# An antibody Fv against FKBP13: a pocket with a charged rim

This site on chloroplastic FKBP13, a peptidyl-prolyl cis-trans isomerase from Arabidopsis thaliana, poses a mixed chemical problem. A hydrophobic pocket lies among charged side chains and glycine-rich loops, and a binder must compensate for the water it displaces from these polar groups.

Target sequence: ETTSCEFSVSPSGLAFCDKVVGYGPEAVKGQLIKAHYVGKLENGKVFDSSYNRGKPLTFRIGVGEVIKGWDQGILGSDGIPPMLTGGKRTLRIPPELAYGDRGAGCKGGSCLIPPASVLLFDIEYIGKA

Starting Fv: VH: QVQLVQSGAEVKKPGASVKVSCKGSGYNFKAYFIHWVRQAPGQRLEWIGEILVIYGIAKYNQKFKGRVTLTVDISASTAYMELSSLRSEDTAVYYCARNTGLNPVNFFIWGQGTLVTVSS VL: DVVMTQSPLSLPVTPGEPASISCRSSQSLLYKKGITYLNWYLQKPGQSPQLLIYGASDRASGVPDRFSGSGSGTDFTLKISRVEAEDVGVYYCMQARKWPTTFGQGTKVEIK

Structure prediction before any mutation:
């Protein structure tokens, strides 16, 4: 929506860029929250989008209902401030904080998200569910 | 609330097929995987396969190659597991489980289980 | 397939005392320094399994802090610091690094 932003890289390798800093409360571990997202491979291929389904994803933050990079990237971690309600953040997630060398959405030897993929997520933190 | 509700118990003869349903409610059915796991009496849990609901992409345990089919009916918010060429060793409780679409390995929500008995 | 081996297979306990369950995998479940593909599940009598621990050491939502997991690589431990009557059931470790996902034999915890 705005101009491109530069990623800030944390010690874990998780990187973020805030396009919009939110105005409302930060998420609290264990809280049921809503977020919209677009998930992409590094080559730009979209593998998932909540906007295409017309509803944000509802999940509990910080408890492994989403990949580690989401828990850390939304709740906050070393080098990454918590997202605030209304915020828009792009996360660049190394595979060890995403789907690792397992991959996801696999049929035979082919996967929607290949093993060892770096992922990009554009996240809109809607707020408490 | 988020729930998975499975179809009722089945009694089958060897060589028949069984189709177990798993209806999801309280969440956006398309956003997630459905896993299937079985447990024979007194035995460990055994993973059968998974299906990414939105695209119908299924991956199977090779142990069941050619005998299991996972499908979904998105309009009915229901996943199905069909196991063919049944044998007595297929007698088990069959579970469906949902993980998040963003964390495929953490099985947070489980169905109540469906007993399938295969006897002559 | 990755073989998951639990010990002990049967664990009678007295309420209020600690319990410890071991799980060993035939291959490393650690991907780099970020993901350990090891979960623990509890199946209470007559119920479906429920997730207790993910990533070897992280408690799932709603799991009391008397449950803790540790380990990396191939050797893992689940501890219950003070067993309660509601903790009876069969505990399973599960690996999800390699296809197919596999489970341990289970450890039956019961009050003696």

All structures here are modeled, so every effect on binding is a prediction rather than a measurement. Binder residues carry H: (heavy) or L: (light), target residues have no prefix, and numbering is sequential along each chain. Each design is made from and compared with the template, the best design so far.

## 1. H:Asn28Glu + L:Tyr31Arg

H:Asn28 grazes Arg53 and Lys55, while L:Tyr31 lies across Pro95, Glu96, Gly100 and Asp101. At first look, the pair seems to hurt predicted binding badly.

H:Glu28 rests against Arg53. L:Arg31 forms a salt bridge with Asp101 but leaves Pro95 and Glu96. An ion pair may be a poor substitute for broad aromatic contact, although neither mutation is tested alone.

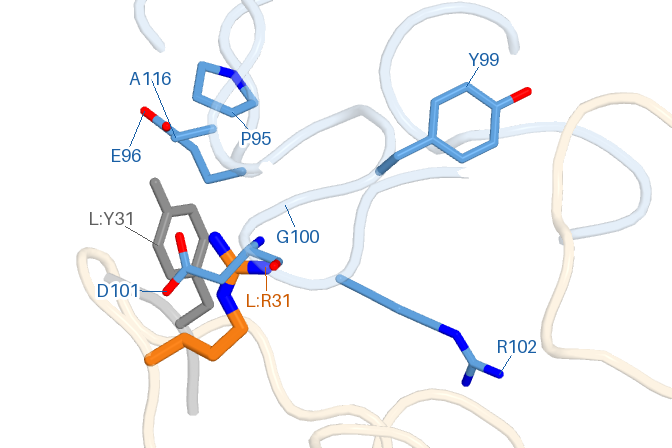
L:Tyr31Arg beside Pro95, Glu96, Gly100 and Asp101, with the old side chain gray, the new one orange and target residues blue. In every panel, a dashed line is a polar contact in that particular model; the text follows the consensus of the predictions, so the two can differ.

## 2. L:Arg97Thr + L:Trp99Tyr

In CDR-L3, L:Arg97 pairs with Asp101, and L:Trp99 covers Arg102 and Cys106. With both mutations, computed binding comes out far weaker than for the template.

L:Tyr99 touches and hydrogen-bonds to Arg102 but misses Cys106, and L:Thr97 only brushes Arg102. The lost salt bridge, the smaller ring or both could be responsible.

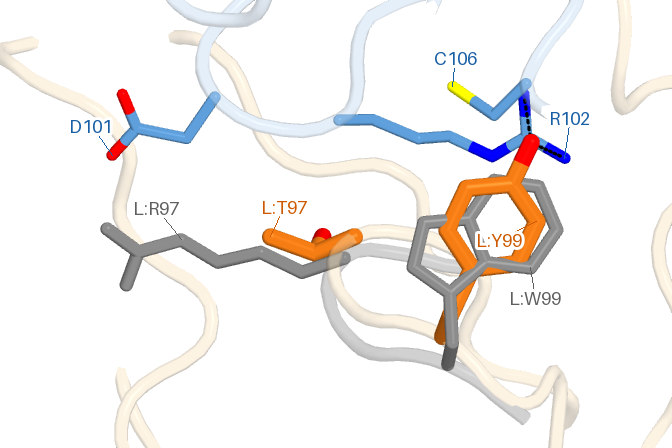
L:Arg97Thr + L:Trp99Tyr with Asp101, Arg102 and Cys106.

## 3. L:Lys32Gly

L:Lys32, in CDR-L1, lies against Glu96 and forms a salt bridge with it. For the glycine variant, we would expect binding to be weaker than the template's, though with some doubt.

Glycine hardly reaches Glu96. Lost side-chain contact and a more flexible loop are plausible costs.

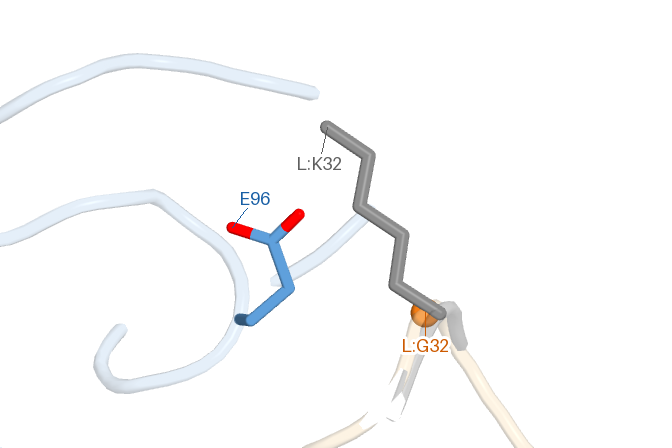
L:Lys32Gly beside Glu96.

## 4. L:Tyr37Lys

L:Tyr37 hydrogen-bonds to the backbone of Tyr99 and Asp101 and leans on Arg102. The prediction for lysine: a far worse binder.

The model cannot place this variant reliably, so its contacts are unknown. Lysine presumably sacrifices the tyrosine's hydrogen-bond geometry while bringing positive charge near Arg102.

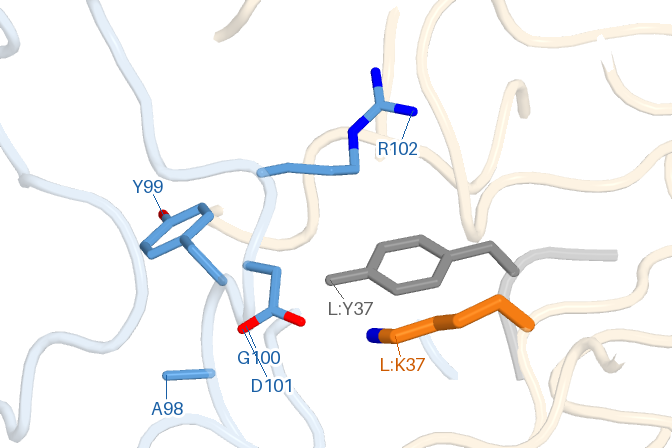
L:Tyr37Lys with the target segment from Ala98 to Arg102.

## 5. H:Lys30Tyr + H:Leu102Phe

H:Lys30 touches Arg53. H:Leu102, in CDR-H3, occupies the pocket formed by Tyr37, Leu57, Val66, Trp70 and Phe121. The double variant is predicted to bind the target worse.

H:Tyr30 adds contact with Lys55 and H:Phe102 with Ile67, but Arg102 loses its salt bridge to H:Glu50 and its contact with H:Val105. The larger pocket residue may shift the Fv, though H:Tyr30 could also contribute.

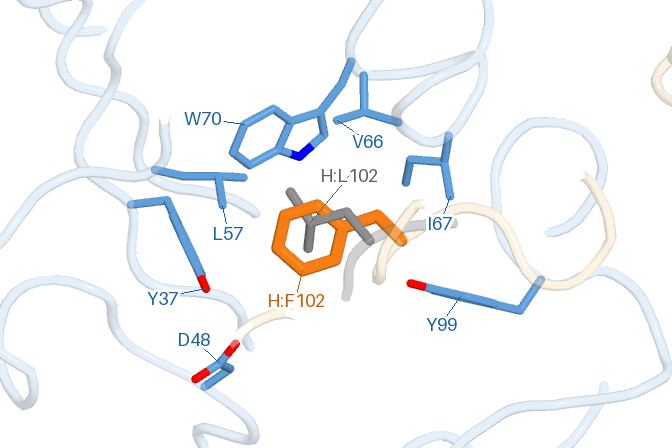
H:Leu102Phe among Tyr37, Leu57, Val66, Ile67 and Trp70.

## 6. L:Ile35Leu

L:Ile35, in CDR-L1, sits against Glu96. Under this mutation, modeled binding is slightly better, and the design becomes the template.

Leucine keeps the same partner. L:Tyr37 gains a hydrogen bond to the Arg102 backbone, while L:Lys32 loses its salt bridge. Different branching may let the loop settle, but the contacts offer no clear explanation.

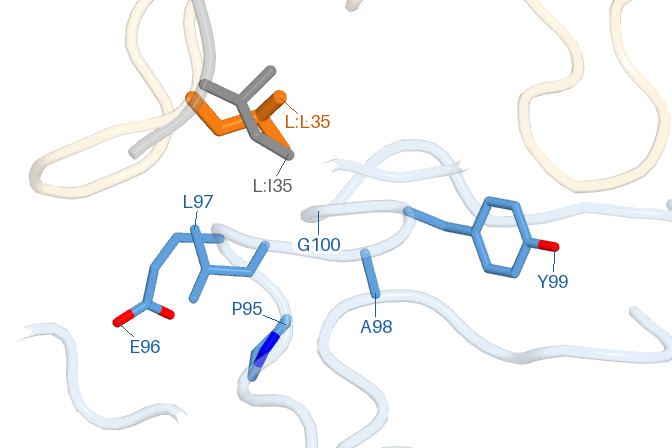
L:Ile35Leu beside Pro95, Glu96 and Leu97.

## 7. H:Phe33Leu

H:Phe33, in CDR-H1, rests on Gly105. On a first reading of the prediction, leucine seems to hurt binding.

H:Leu33 finds no stable partner, H:Ile57 leaves Gly105, and H:Leu102 loses contact with Tyr37. The flat ring may help seat neighboring binder residues against the target.

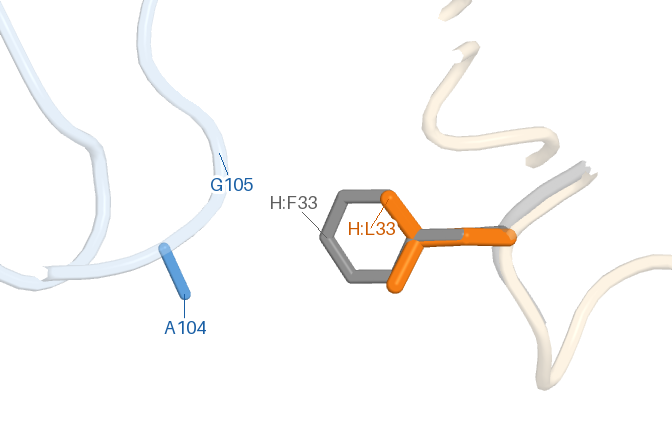
H:Phe33Leu near Ala104 and Gly105.

## 8. H:Asn28Asp + H:Phe108His

In the template, H:Asn28 only skims Arg53 and Lys55, as H:Phe108 does Glu65. With this pair, predicted binding comes out stronger, and both mutations are carried forward.

H:Asp28 forms a salt bridge with Arg53 and touches Lys55, while H:His108 makes no persistent contact. Charge complementarity is a plausible reason, but histidine's share cannot be separated. In design 1, any benefit of an acid here may have been masked by L:Tyr31Arg.

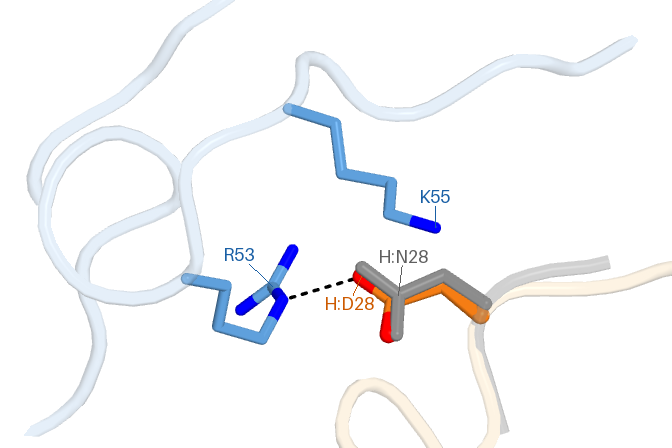
H:Asn28Asp beside Arg53 and Lys55.

## 9. H:Leu102Val + H:Val105Gln

H:Leu102 contacts Tyr37, Leu57, Trp70 and Phe121, and H:Val105 meets Arg102. For this variant, we would expect binding on par with that of the template, which stays unchanged.

H:Val102 trades Leu57 and Phe121 for Val66 and Ile67, and H:Gln105 still meets Arg102. The pocket appears to accept a smaller aliphatic group, unless the two mutations offset each other.

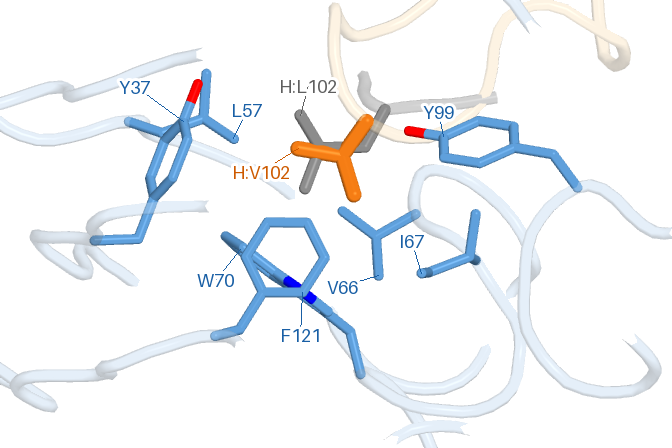
H:Leu102Val among Tyr37, Leu57, Val66, Ile67, Trp70 and Phe121.

## 10. H:Ile57Gln

H:Ile57, in CDR-H2, lies along Gly105 and Cys106. The prediction for glutamine: essentially no change in binding, and the template stands.

H:Gln57 makes only glancing contact with Gly105 and Lys107, which suggests that close packing here contributes little.

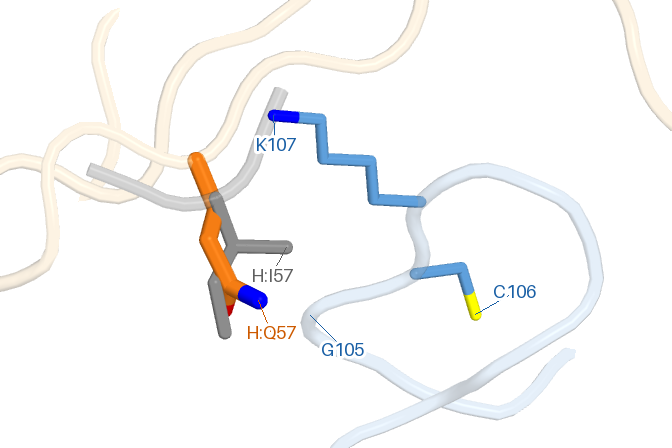
H:Ile57Gln near Gly105, Cys106 and Lys107.

## 11. H:Pro104Tyr

H:Pro104, in CDR-H3, abuts Tyr99. The tyrosine variant is expected to bind about equally and is not kept.

H:Tyr104 adds a hydrogen bond to Tyr99 and contact with Ala104, but H:Leu102 leaves Tyr37 and L:Gly34 loses its bond to Lys68. Gains and losses may cancel.

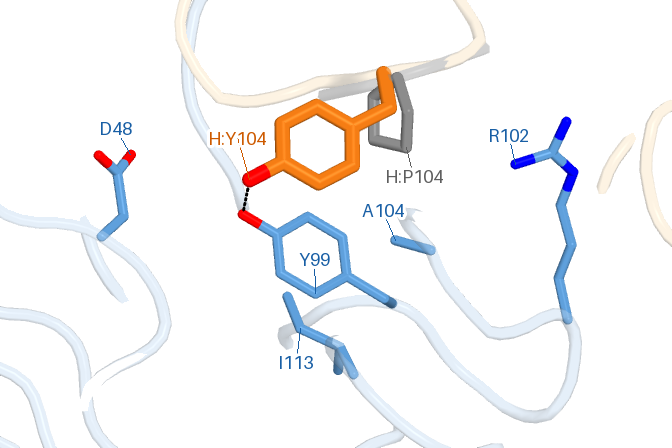
H:Pro104Tyr with Tyr99, Arg102 and Ala104.

## 12. L:Gly34Gln

The backbone of L:Gly34 hydrogen-bonds to Lys68. Under the change to glutamine, computed binding is essentially unaffected, so glycine stays.

The backbone bond survives, and the new side chain reaches Glu96. That added contact may only just repay the cost of ordering a flexible polar group.

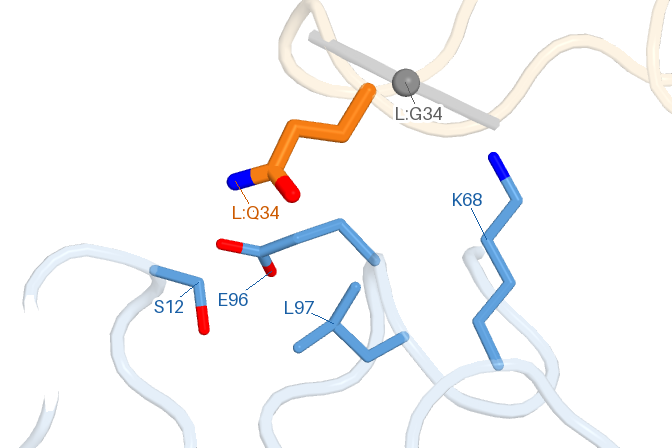
L:Gly34Gln near Lys68, Glu96 and Leu97.

## 13. H:Gly101Ile

H:Gly101, next to the pocket-filling leucine, shares a backbone hydrogen bond with Glu65. In the model, isoleucine seems to help binding, and it joins the template.

H:Ile101 presses against Asp48, and its backbone takes over the hydrogen bond to Tyr99 from H:Leu102. H:His108 now engages Gly64 and Glu65, and H:Tyr32 bonds to the Thr58 backbone, although H:Phe33 leaves Gly105. The branched side chain probably fills unused space and restrains the loop.

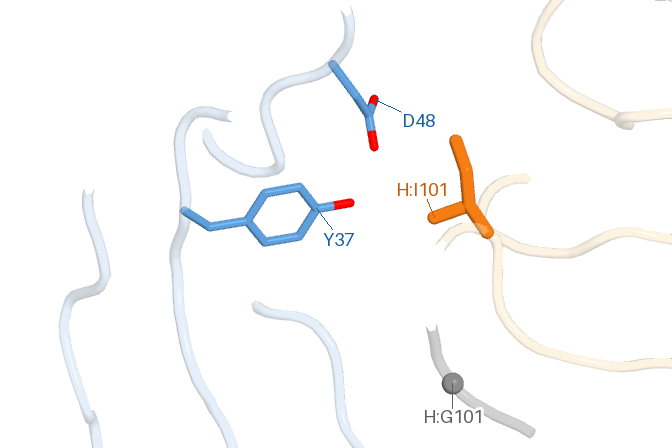
H:Gly101Ile beside Tyr37 and Asp48, with the old binder overlaid on the new pose.

## 14. H:Thr100Leu

H:Thr100, in CDR-H3, hydrogen-bonds to the Glu65 backbone. With leucine, predicted binding comes out about equal to the template's, and threonine remains.

H:Leu100 loses that bond but nestles against Leu57 and Glu65, apparently an even exchange.

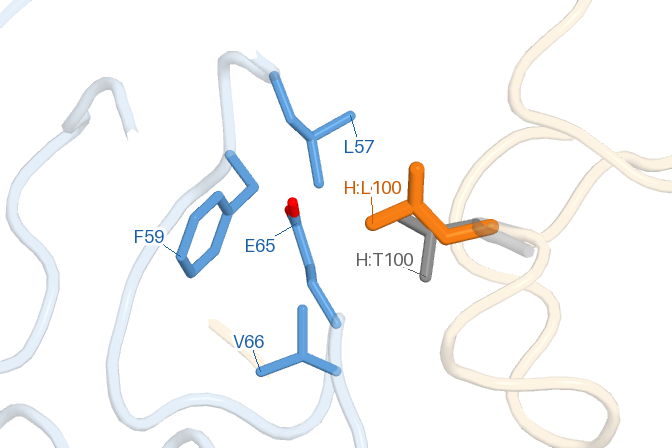
H:Thr100Leu among Leu57, Phe59, Glu65 and Val66.

## What the site asks of a binder

Design 13 is the best overall. It carries L:Ile35Leu + H:Asn28Asp + H:Phe108His + H:Gly101Ile and is predicted to bind far better than the starting Fv, with a confidently modeled interface.

Final Fv: VH: QVQLVQSGAEVKKPGASVKVSCKGSGYDFKAYFIHWVRQAPGQRLEWIGEILVIYGIAKYNQKFKGRVTLTVDISASTAYMELSSLRSEDTAVYYCARNTILNPVNFHIWGQGTLVTVSS VL: DVVMTQSPLSLPVTPGEPASISCRSSQSLLYKKGLTYLNWYLQKPGQSPQLLIYGASDRASGVPDRFSGSGSGTDFTLKISRVEAEDVGVYYCMQARKWPTTFGQGTKVEIK

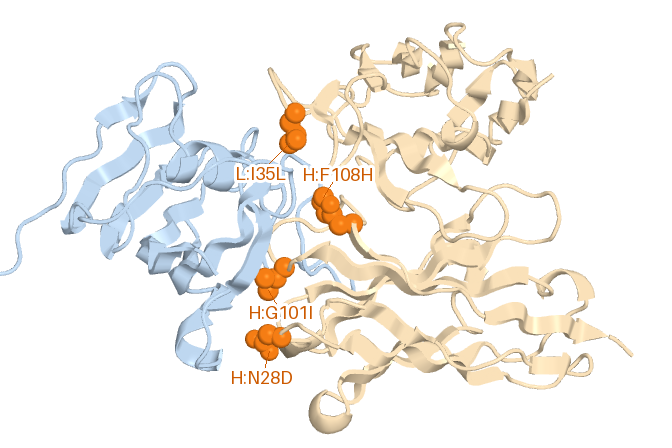
The final complex, with the target pale blue, the binder pale orange and side chains that differ from the start as orange spheres.

At the pocket, the predictions favor aliphatic side chains in CDR-H3: isoleucine at H:101 and leucine, or possibly valine, at H:102. Polar neighbors, including H:Asn103, H:Asn106 and H:His108, hydrogen-bond to the target backbone around Gly64.

Along the target loop from Pro95 to Arg102, they favor keeping the aromatic L:Tyr31, L:Tyr37 and L:Trp99, with the clearest evidence for L:Tyr37. Complementary charges accompany them: L:Arg97 for Asp101, H:Glu50 for Arg102 and probably L:Lys32 near Glu96. Leucine has a slight edge at L:35. Aspartate at H:28 is favored together with histidine at H:108, although its salt bridge is not evident in the final model.

Positions H:57, H:100, H:104 and L:34 tolerate the mutations tried, without predicted gain. The predictions argue against replacing the light-chain tyrosines above with cations, removing the ring of H:Phe33 or, less certainly, enlarging H:102 to phenylalanine.